# Shaping a nanobody interface against a DUF1617 family protein

The target is a DUF1617 family protein from Bacillota: MKLTNQTLLNSISKLRVLSQKQLPVKVSYAIAKNISKIEKELTIYEIERQKLIDKYAEKDNEGKVVADNNGQIKFKDKEGWEKDIKELLDIENEIDIHKFKIEELEGYNMTPAELMSIEYMIEE

The starting nanobody, numbered sequentially rather than by an antibody scheme: QLQLVESGGGLVQAGGSMRLSCAASGSIANFIMGWHRQAPGKQRELVAAILRQVSSGDDSVKGRFTISRDNTKNTVYLQMNSLKVEDTAVYYCARLTIDPFLGSYWGQGTQVTVSS

Predicted starting complex, target first:
């Protein structure tokens, strides 16, 4: 299955929360397997994102990245940063997603956002 | 391109019921479908979702709102019971996706006004 880095980022925090709930065994196992696979891909994303920060961030006299009062990185070339980070976020990853049947969720209480987060894990 | 058209909104007294409909221009059987609402001066919030036969409602409307679908009519429904004044909002039907690059398809919205 092809998933973008942006999709992985949107999904991972919700899956971590969901993994702490009591769920059917097959669902819980699939979520845990997919978290592991997604984290592996996001490690590569984070390495490449750091290279973009090093390229575009303002640096002080000691070579340290400059941040504003809210902790946001200041960019010396914001347009270049936005273009390159968007390209990185759009990159698709081939991931063998562990799937489960939708019937495993029947009778369980999930929020609408939680239901959204597991959409791509549903077996046909 | 999937098109969504909401209907069924209007004025209702508190404690009353209302059913919203969302007609889709094509098959929705394999999509996660949902309803958002936006009250004046507030951010749009997701209140209900349905994936195949599995439905879910936000805690603020749980037990009062029921989402359903009829795939033969390409239609999504929101049954709203025990309505409260704070349920006053524009309600939007949507195809939901976790992938923001695919985009969410939104209807035009239907106004629901709950008077005391």

Every structure and outcome here is computed, and none is measured.

## CDR2 beside target Ile102

The first design is L51W+D58L. Binder Leu51 rests against target Ile102 and Leu115, while binder Asp58 grazes target Pro112. After these mutations, the binder is predicted to show a large loss in affinity relative to the start, which remains the running best. No reliable bound arrangement emerges. Tryptophan may be too bulky, but either mutation could be responsible.

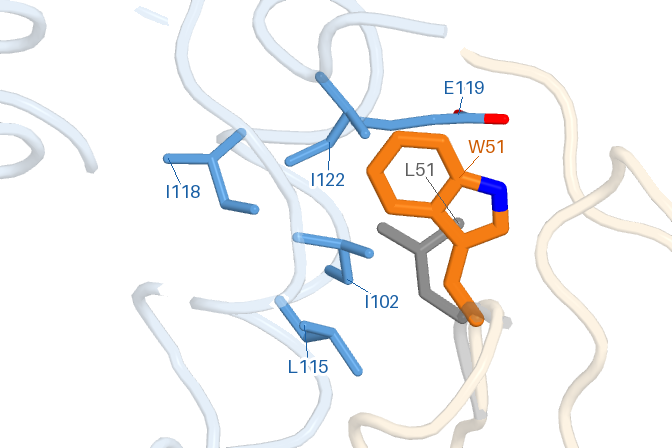
L51W laid onto the earlier pose near target Ile102 and Leu115, with the old side chain gray, the new one orange and target residues blue. In every panel, a dashed line is a polar contact in that particular model; the text counts only contacts that most of the models share.

Q53S shortens a binder glutamine that touches target Ile102 and hydrogen-bonds to Glu106. Its predicted effect is to strengthen binding, and it joins the running best. Serine keeps that bond and lies against Glu106, as binder Val54 now does, while binder Thr97 gains a hydrogen bond to target Glu119. The shorter side chain may let the loops settle differently, although some contacts disappear, including binder Asp99's bond to target Thr7.

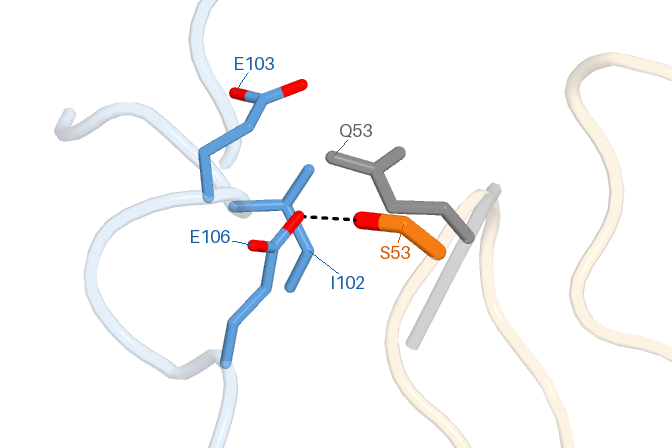
Q53S beside target Ile102, Glu103 and Glu106.

## CDR3 position 98 and CDR2 position 56

I98L alters binder Ile98, which nestles among target Asn10, Ser11, Met116 and Tyr120 and hydrogen-bonds through its backbone to Asn10 and Glu119. Modelled engagement of the target wanes. Leucine reaches target Ser117 but gives up the Glu119 bond and the packing against Asn10 and Ser11. Since the two side chains are isomers, shape probably matters here.

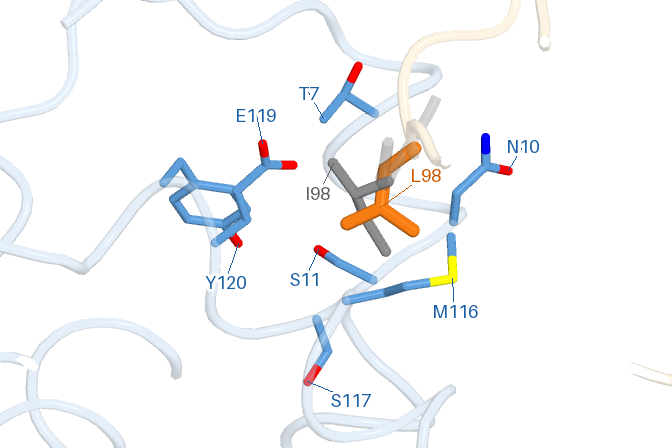
I98L among target Asn10, Met116, Ser117 and Tyr120.

S56N replaces a binder serine that hydrogen-bonds to the backbone of target Met110 and Thr111 and touches Pro112. Judged against the running best, this variant's predicted hold is far looser. No dependable pose is found, so contacts cannot explain the loss, though asparagine may not fit so near the target backbone.

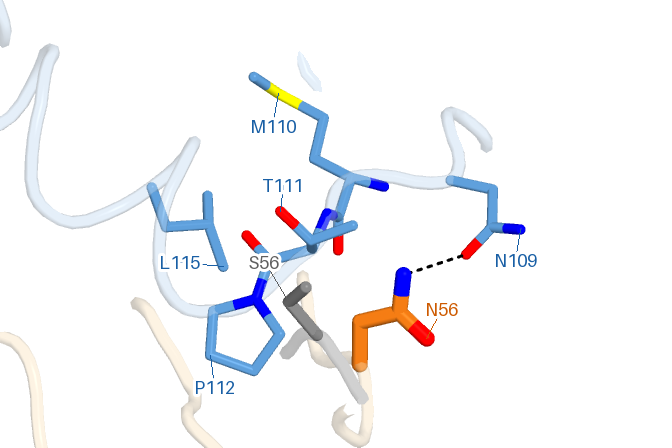
S56N near target Met110, Thr111 and Pro112.

I98V trims a carbon from binder Ile98, between target Asn10, Ser11, Met116 and Tyr120. The substitution is predicted to reduce affinity. Valine preserves the backbone hydrogen bonds and still meets Met116 and Tyr120, but loses the packing against Asn10 and Ser11. Isoleucine's extra reach appears useful.

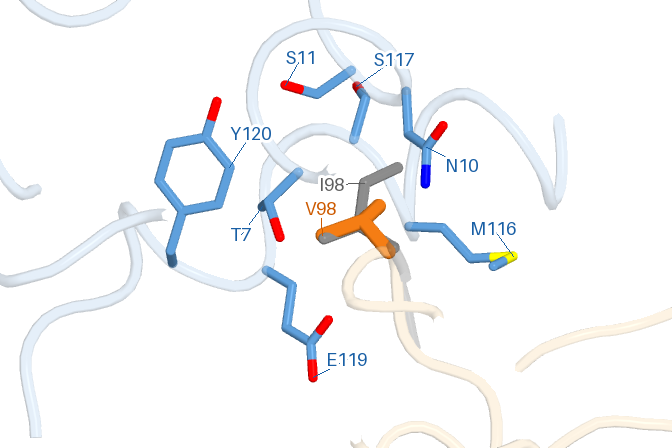
I98V among target Asn10, Ser11, Met116 and Tyr120.

S56A removes the hydroxyl from binder Ser56, hydrogen-bond partner of the target backbone at Met110 and Thr111. After S56A, the binder is expected to gain affinity, and the running best becomes Q53S+S56A. Alanine fits against target Met110, Thr111, Pro112 and Leu115. A buried hydroxyl must shed its water, and serine's hydrogen bonds may not have repaid that cost.

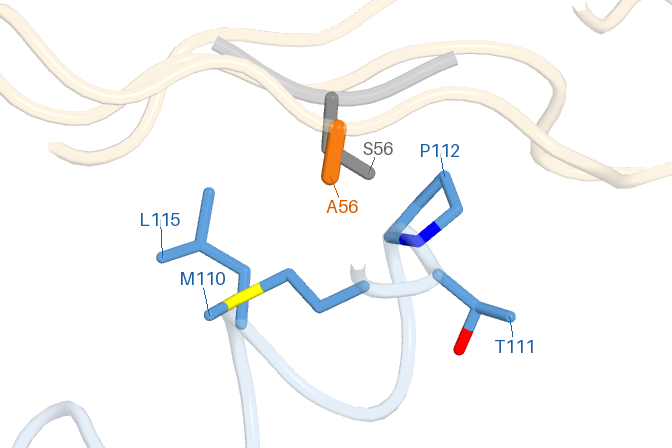
S56A against target Met110, Thr111, Pro112 and Leu115.

## Around target Leu115, Met116 and Ile122

L51Y puts an aromatic ring where binder Leu51 meets target Ile102 and Leu115. Its computed effect is to leave binding about as it is, so leucine stays. Tyrosine keeps Leu115 and exchanges Ile102 for target Ile122, apparently an even trade.

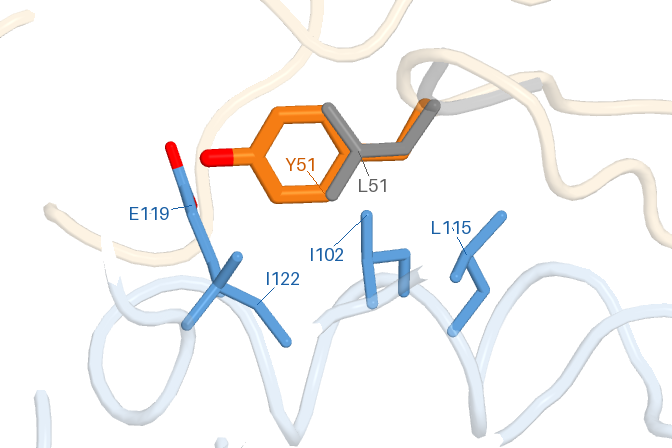
L51Y near target Ile102, Leu115 and Ile122.

I50L+L51N changes that same leucine along with binder Ile50, which only brushes target Leu115. Predicted engagement falls sharply, and no convincing complex forms. Placing polar asparagine against hydrophobic side chains is a plausible cost, but I50L may contribute.

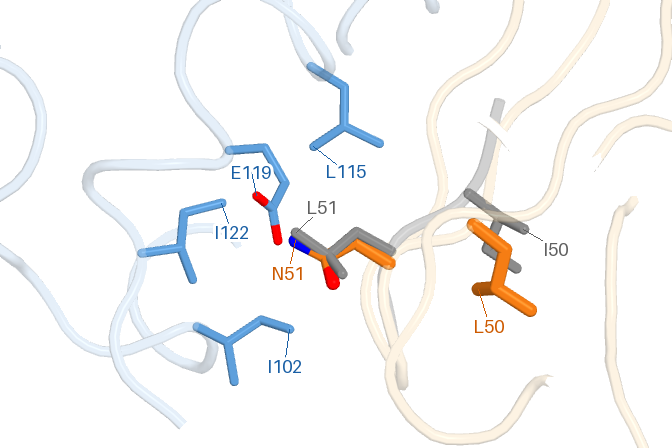
I50L+L51N near target Ile102 and Leu115.

L96I moves the branch point of binder Leu96, which leans on target Met116. The modelled hold is neither firmer nor looser than that of the running best, which stands. Isoleucine still meets Met116, suggesting that either shape serves, although binder Phe101 loses touch with target Thr4.

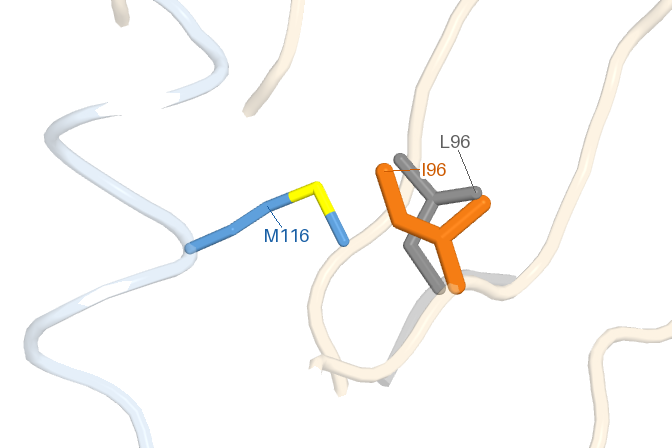
L96I beside target Met116.

R52Y+P100L replaces binder Arg52, which touches target Ile102 and forms a salt bridge with Glu103, and binder Pro100, which rests on target Gln6. The pair greatly reduces predicted affinity. Tyrosine spreads over target Ile102, Ile122, Glu123 and Glu124 without a salt bridge, leucine finds no steady partner, and binder Ser53 loses its bond to target Glu106. The lost polar interactions may outweigh the added packing, though neither mutation is tested alone.

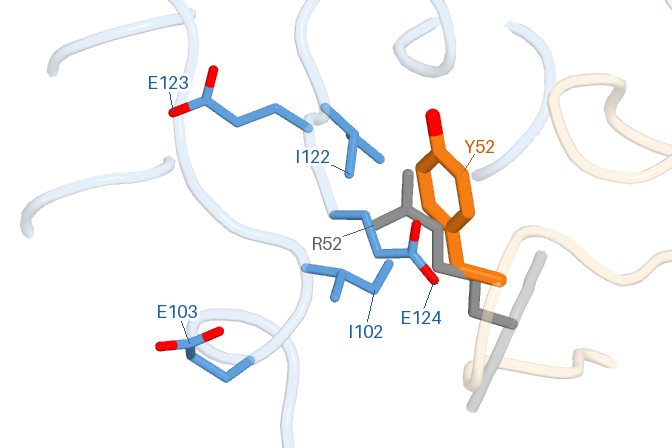
R52Y near target Ile102, Glu103, Ile122 and Glu124.

I32F enlarges binder Ile32 in CDR1, which lies against target Met116 and Glu119. After I32F, the binder shows a large computed loss in affinity. Phenylalanine retains only Glu119, and contacts shift at binder Ile98 and Phe101. The ring may be nudging CDR3 out of place.

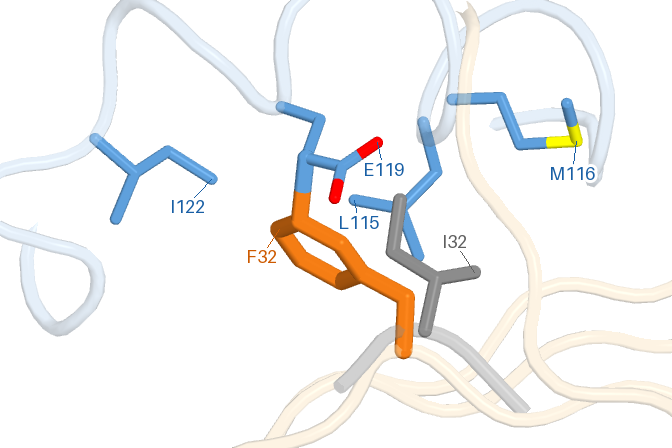
I32F near target Leu115, Met116 and Glu119.

I98F brings a ring to binder Ile98's site among target Asn10, Ser11, Met116, Glu119 and Tyr120. Its predicted effect is to weaken binding greatly. Phenylalanine picks up target Ser117 but loses Tyr120 and Glu119, including the backbone bond to the latter. It seems unable to sit as isoleucine does.

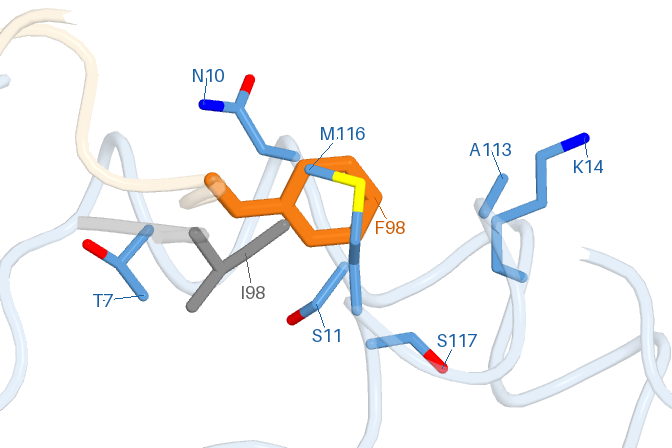
I98F among target Asn10, Ser11, Met116 and Ser117.

## CDR2 along target Leu105 to Pro112

V54R+A56F changes binder Val54, which contacts target Ile102, Leu105 and Glu106, and binder Ala56, tucked against target Met110 through Pro112 and Leu115. Modelled engagement drops steeply. Arginine bonds to the backbone of target Leu105 and Tyr108, and phenylalanine touches Leu105, Met110, Pro112 and Leu115. However, binder Ser53, Thr97 and Ile98 lose hydrogen bonds, suggesting that the combined bulk shifts the whole interface.

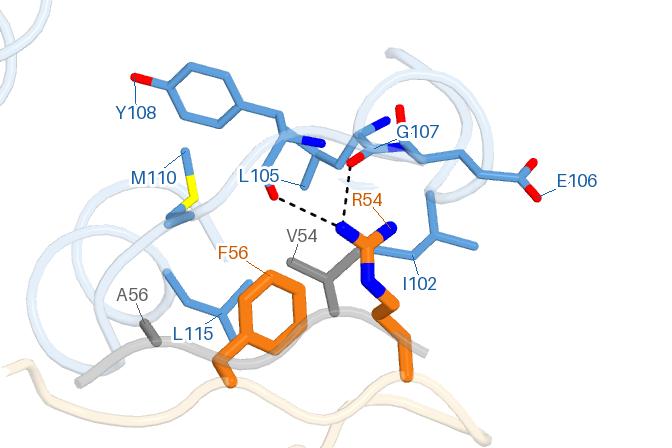
V54R+A56F near target Leu105, Tyr108, Met110 and Leu115.

A56V+D58Y enlarges the same alanine beside target Pro112 and replaces binder Asp58, which scarcely reaches that proline. Against the running best, the predicted hold is far looser. No trustworthy pose results. Crowding at position 56 would agree with S56N, but the tyrosine's share is unknown.

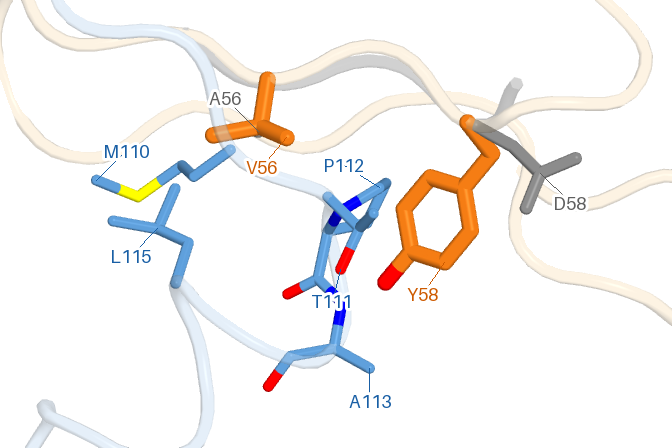
A56V+D58Y laid onto the earlier pose near target Met110, Thr111 and Pro112.

S53I+G57R changes binder Ser53, hydrogen-bonded to target Glu106, and binder Gly57, which skims target Met110 through Pro112. The pair is about neutral for predicted affinity and is not kept. Isoleucine lies against target Glu103 and Glu106 without the hydrogen bond, while arginine makes a backbone-to-backbone bond with target Met110. Gain and loss may cancel.

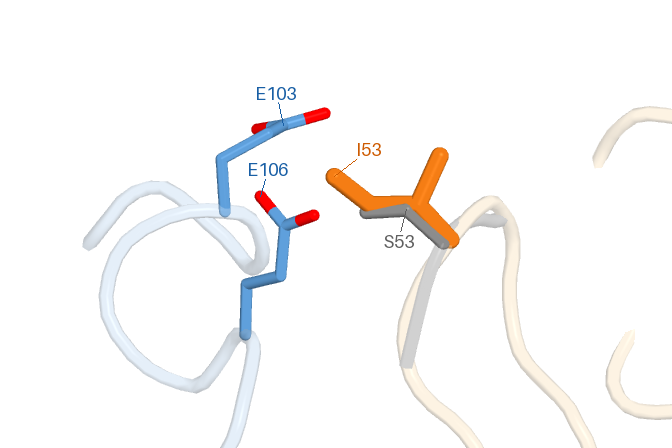
S53I beside target Glu103 and Glu106.

## Position 57 and the CDR3 loop

G57Y+F101R replaces that lightly engaged glycine and binder Phe101, which contacts target Thr4 and Asp90. After these mutations, the binder is predicted to gain affinity, and both enter the running best. Tyrosine bonds backbone to backbone with target Met110, while arginine keeps Thr4 and forms a salt bridge with target Glu92. Either could supply the gain. The Met110 bond also appears with arginine at position 57, so it does not require tyrosine.

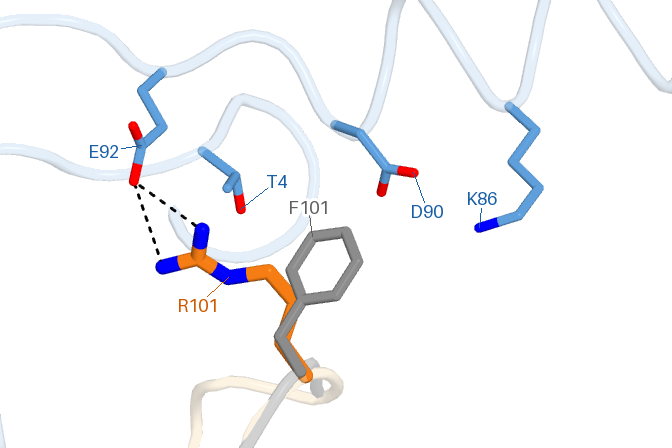
F101R near target Thr4, Asp90 and Glu92.

T97N alters binder Thr97, which hydrogen-bonds to target Glu119. Its expected effect is to weaken binding. Asparagine makes only glancing contact with target Met116 and Glu119. Although its amide can donate hydrogen bonds, the geometry probably does not suit this one.

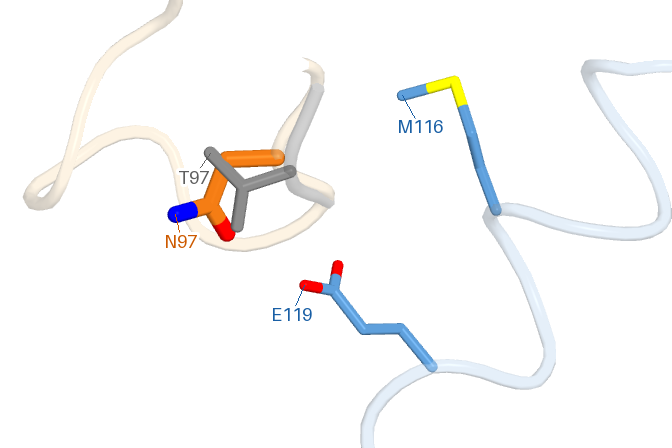
T97N beside target Met116 and Glu119.

I98W puts the largest side chain at binder Ile98, whose backbone bonds to target Asn10 and Glu119. Predicted engagement wanes severely. Tryptophan touches target Leu3, Thr7, Glu119 and Tyr120, but the backbone bonds vanish, as does binder Thr97's bond to Glu119. The ring is probably too large for the site.

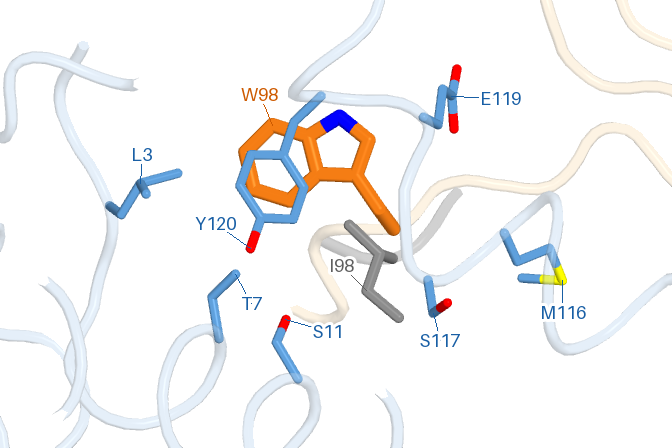
I98W among target Leu3, Thr7, Glu119 and Tyr120.

P100R replaces the binder proline resting on target Gln6. The computed hold is about as firm as that of the running best, so proline stays. Arginine only grazes target Asn10, which suggests that the Gln6 contact contributes little.

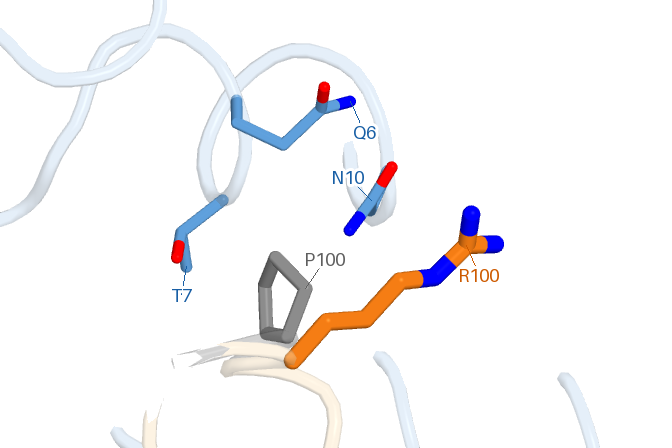
P100R near target Gln6, Thr7 and Asn10.

## The whole interface

The best design overall is Q53S+S56A+G57Y+F101R, with a confidently modelled interface and far better predicted binding than the start.

Its sequence: QLQLVESGGGLVQAGGSMRLSCAASGSIANFIMGWHRQAPGKQRELVAAILRSVSAYDDSVKGRFTISRDNTKNTVYLQMNSLKVEDTAVYYCARLTIDPRLGSYWGQGTQVTVSS

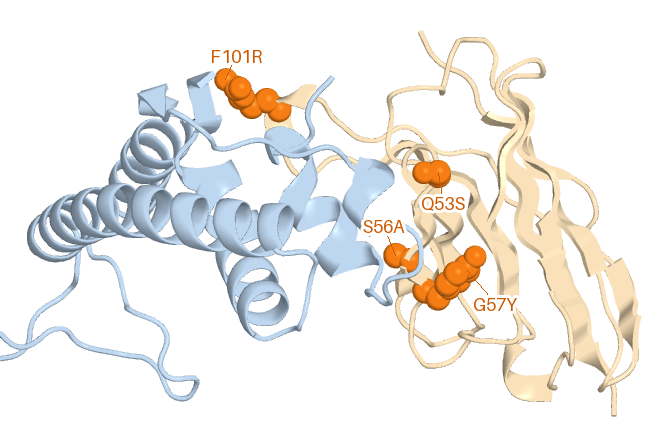
The final complex, with the target pale blue, the binder pale orange and the side chains of Q53S+S56A+G57Y+F101R as orange spheres.

The predictions favor closely fitted aliphatic side chains at the centre of this interface. Binder position 98 prefers isoleucine, which spans the target helices bearing Asn10 and Met116 while keeping its backbone hydrogen bonds. Beside it, binder Thr97 supplies a hydrogen bond to target Glu119, and binder Ile32 covers target Leu115, Met116 and Glu119.

In CDR2, they favor small residues: alanine at 56 against target Met110 through Pro112, and serine over glutamine at 53 beside target Glu106. Binder Tyr57 and Arg101 are favored as a pair, adding a backbone bond to target Met110 and a salt bridge to target Glu92. There is latitude at binder positions 51 (leucine or tyrosine), 96 (leucine or isoleucine) and 100 (proline or arginine).

The predictions argue against aromatic rings at binder positions 32 and 98, even leucine or valine at 98, and asparagine at 56 or 97. Bulk at 54 and 56, a small polar residue at 51 and removal of Arg52 also look unfavorable, though that evidence comes mostly from paired mutations.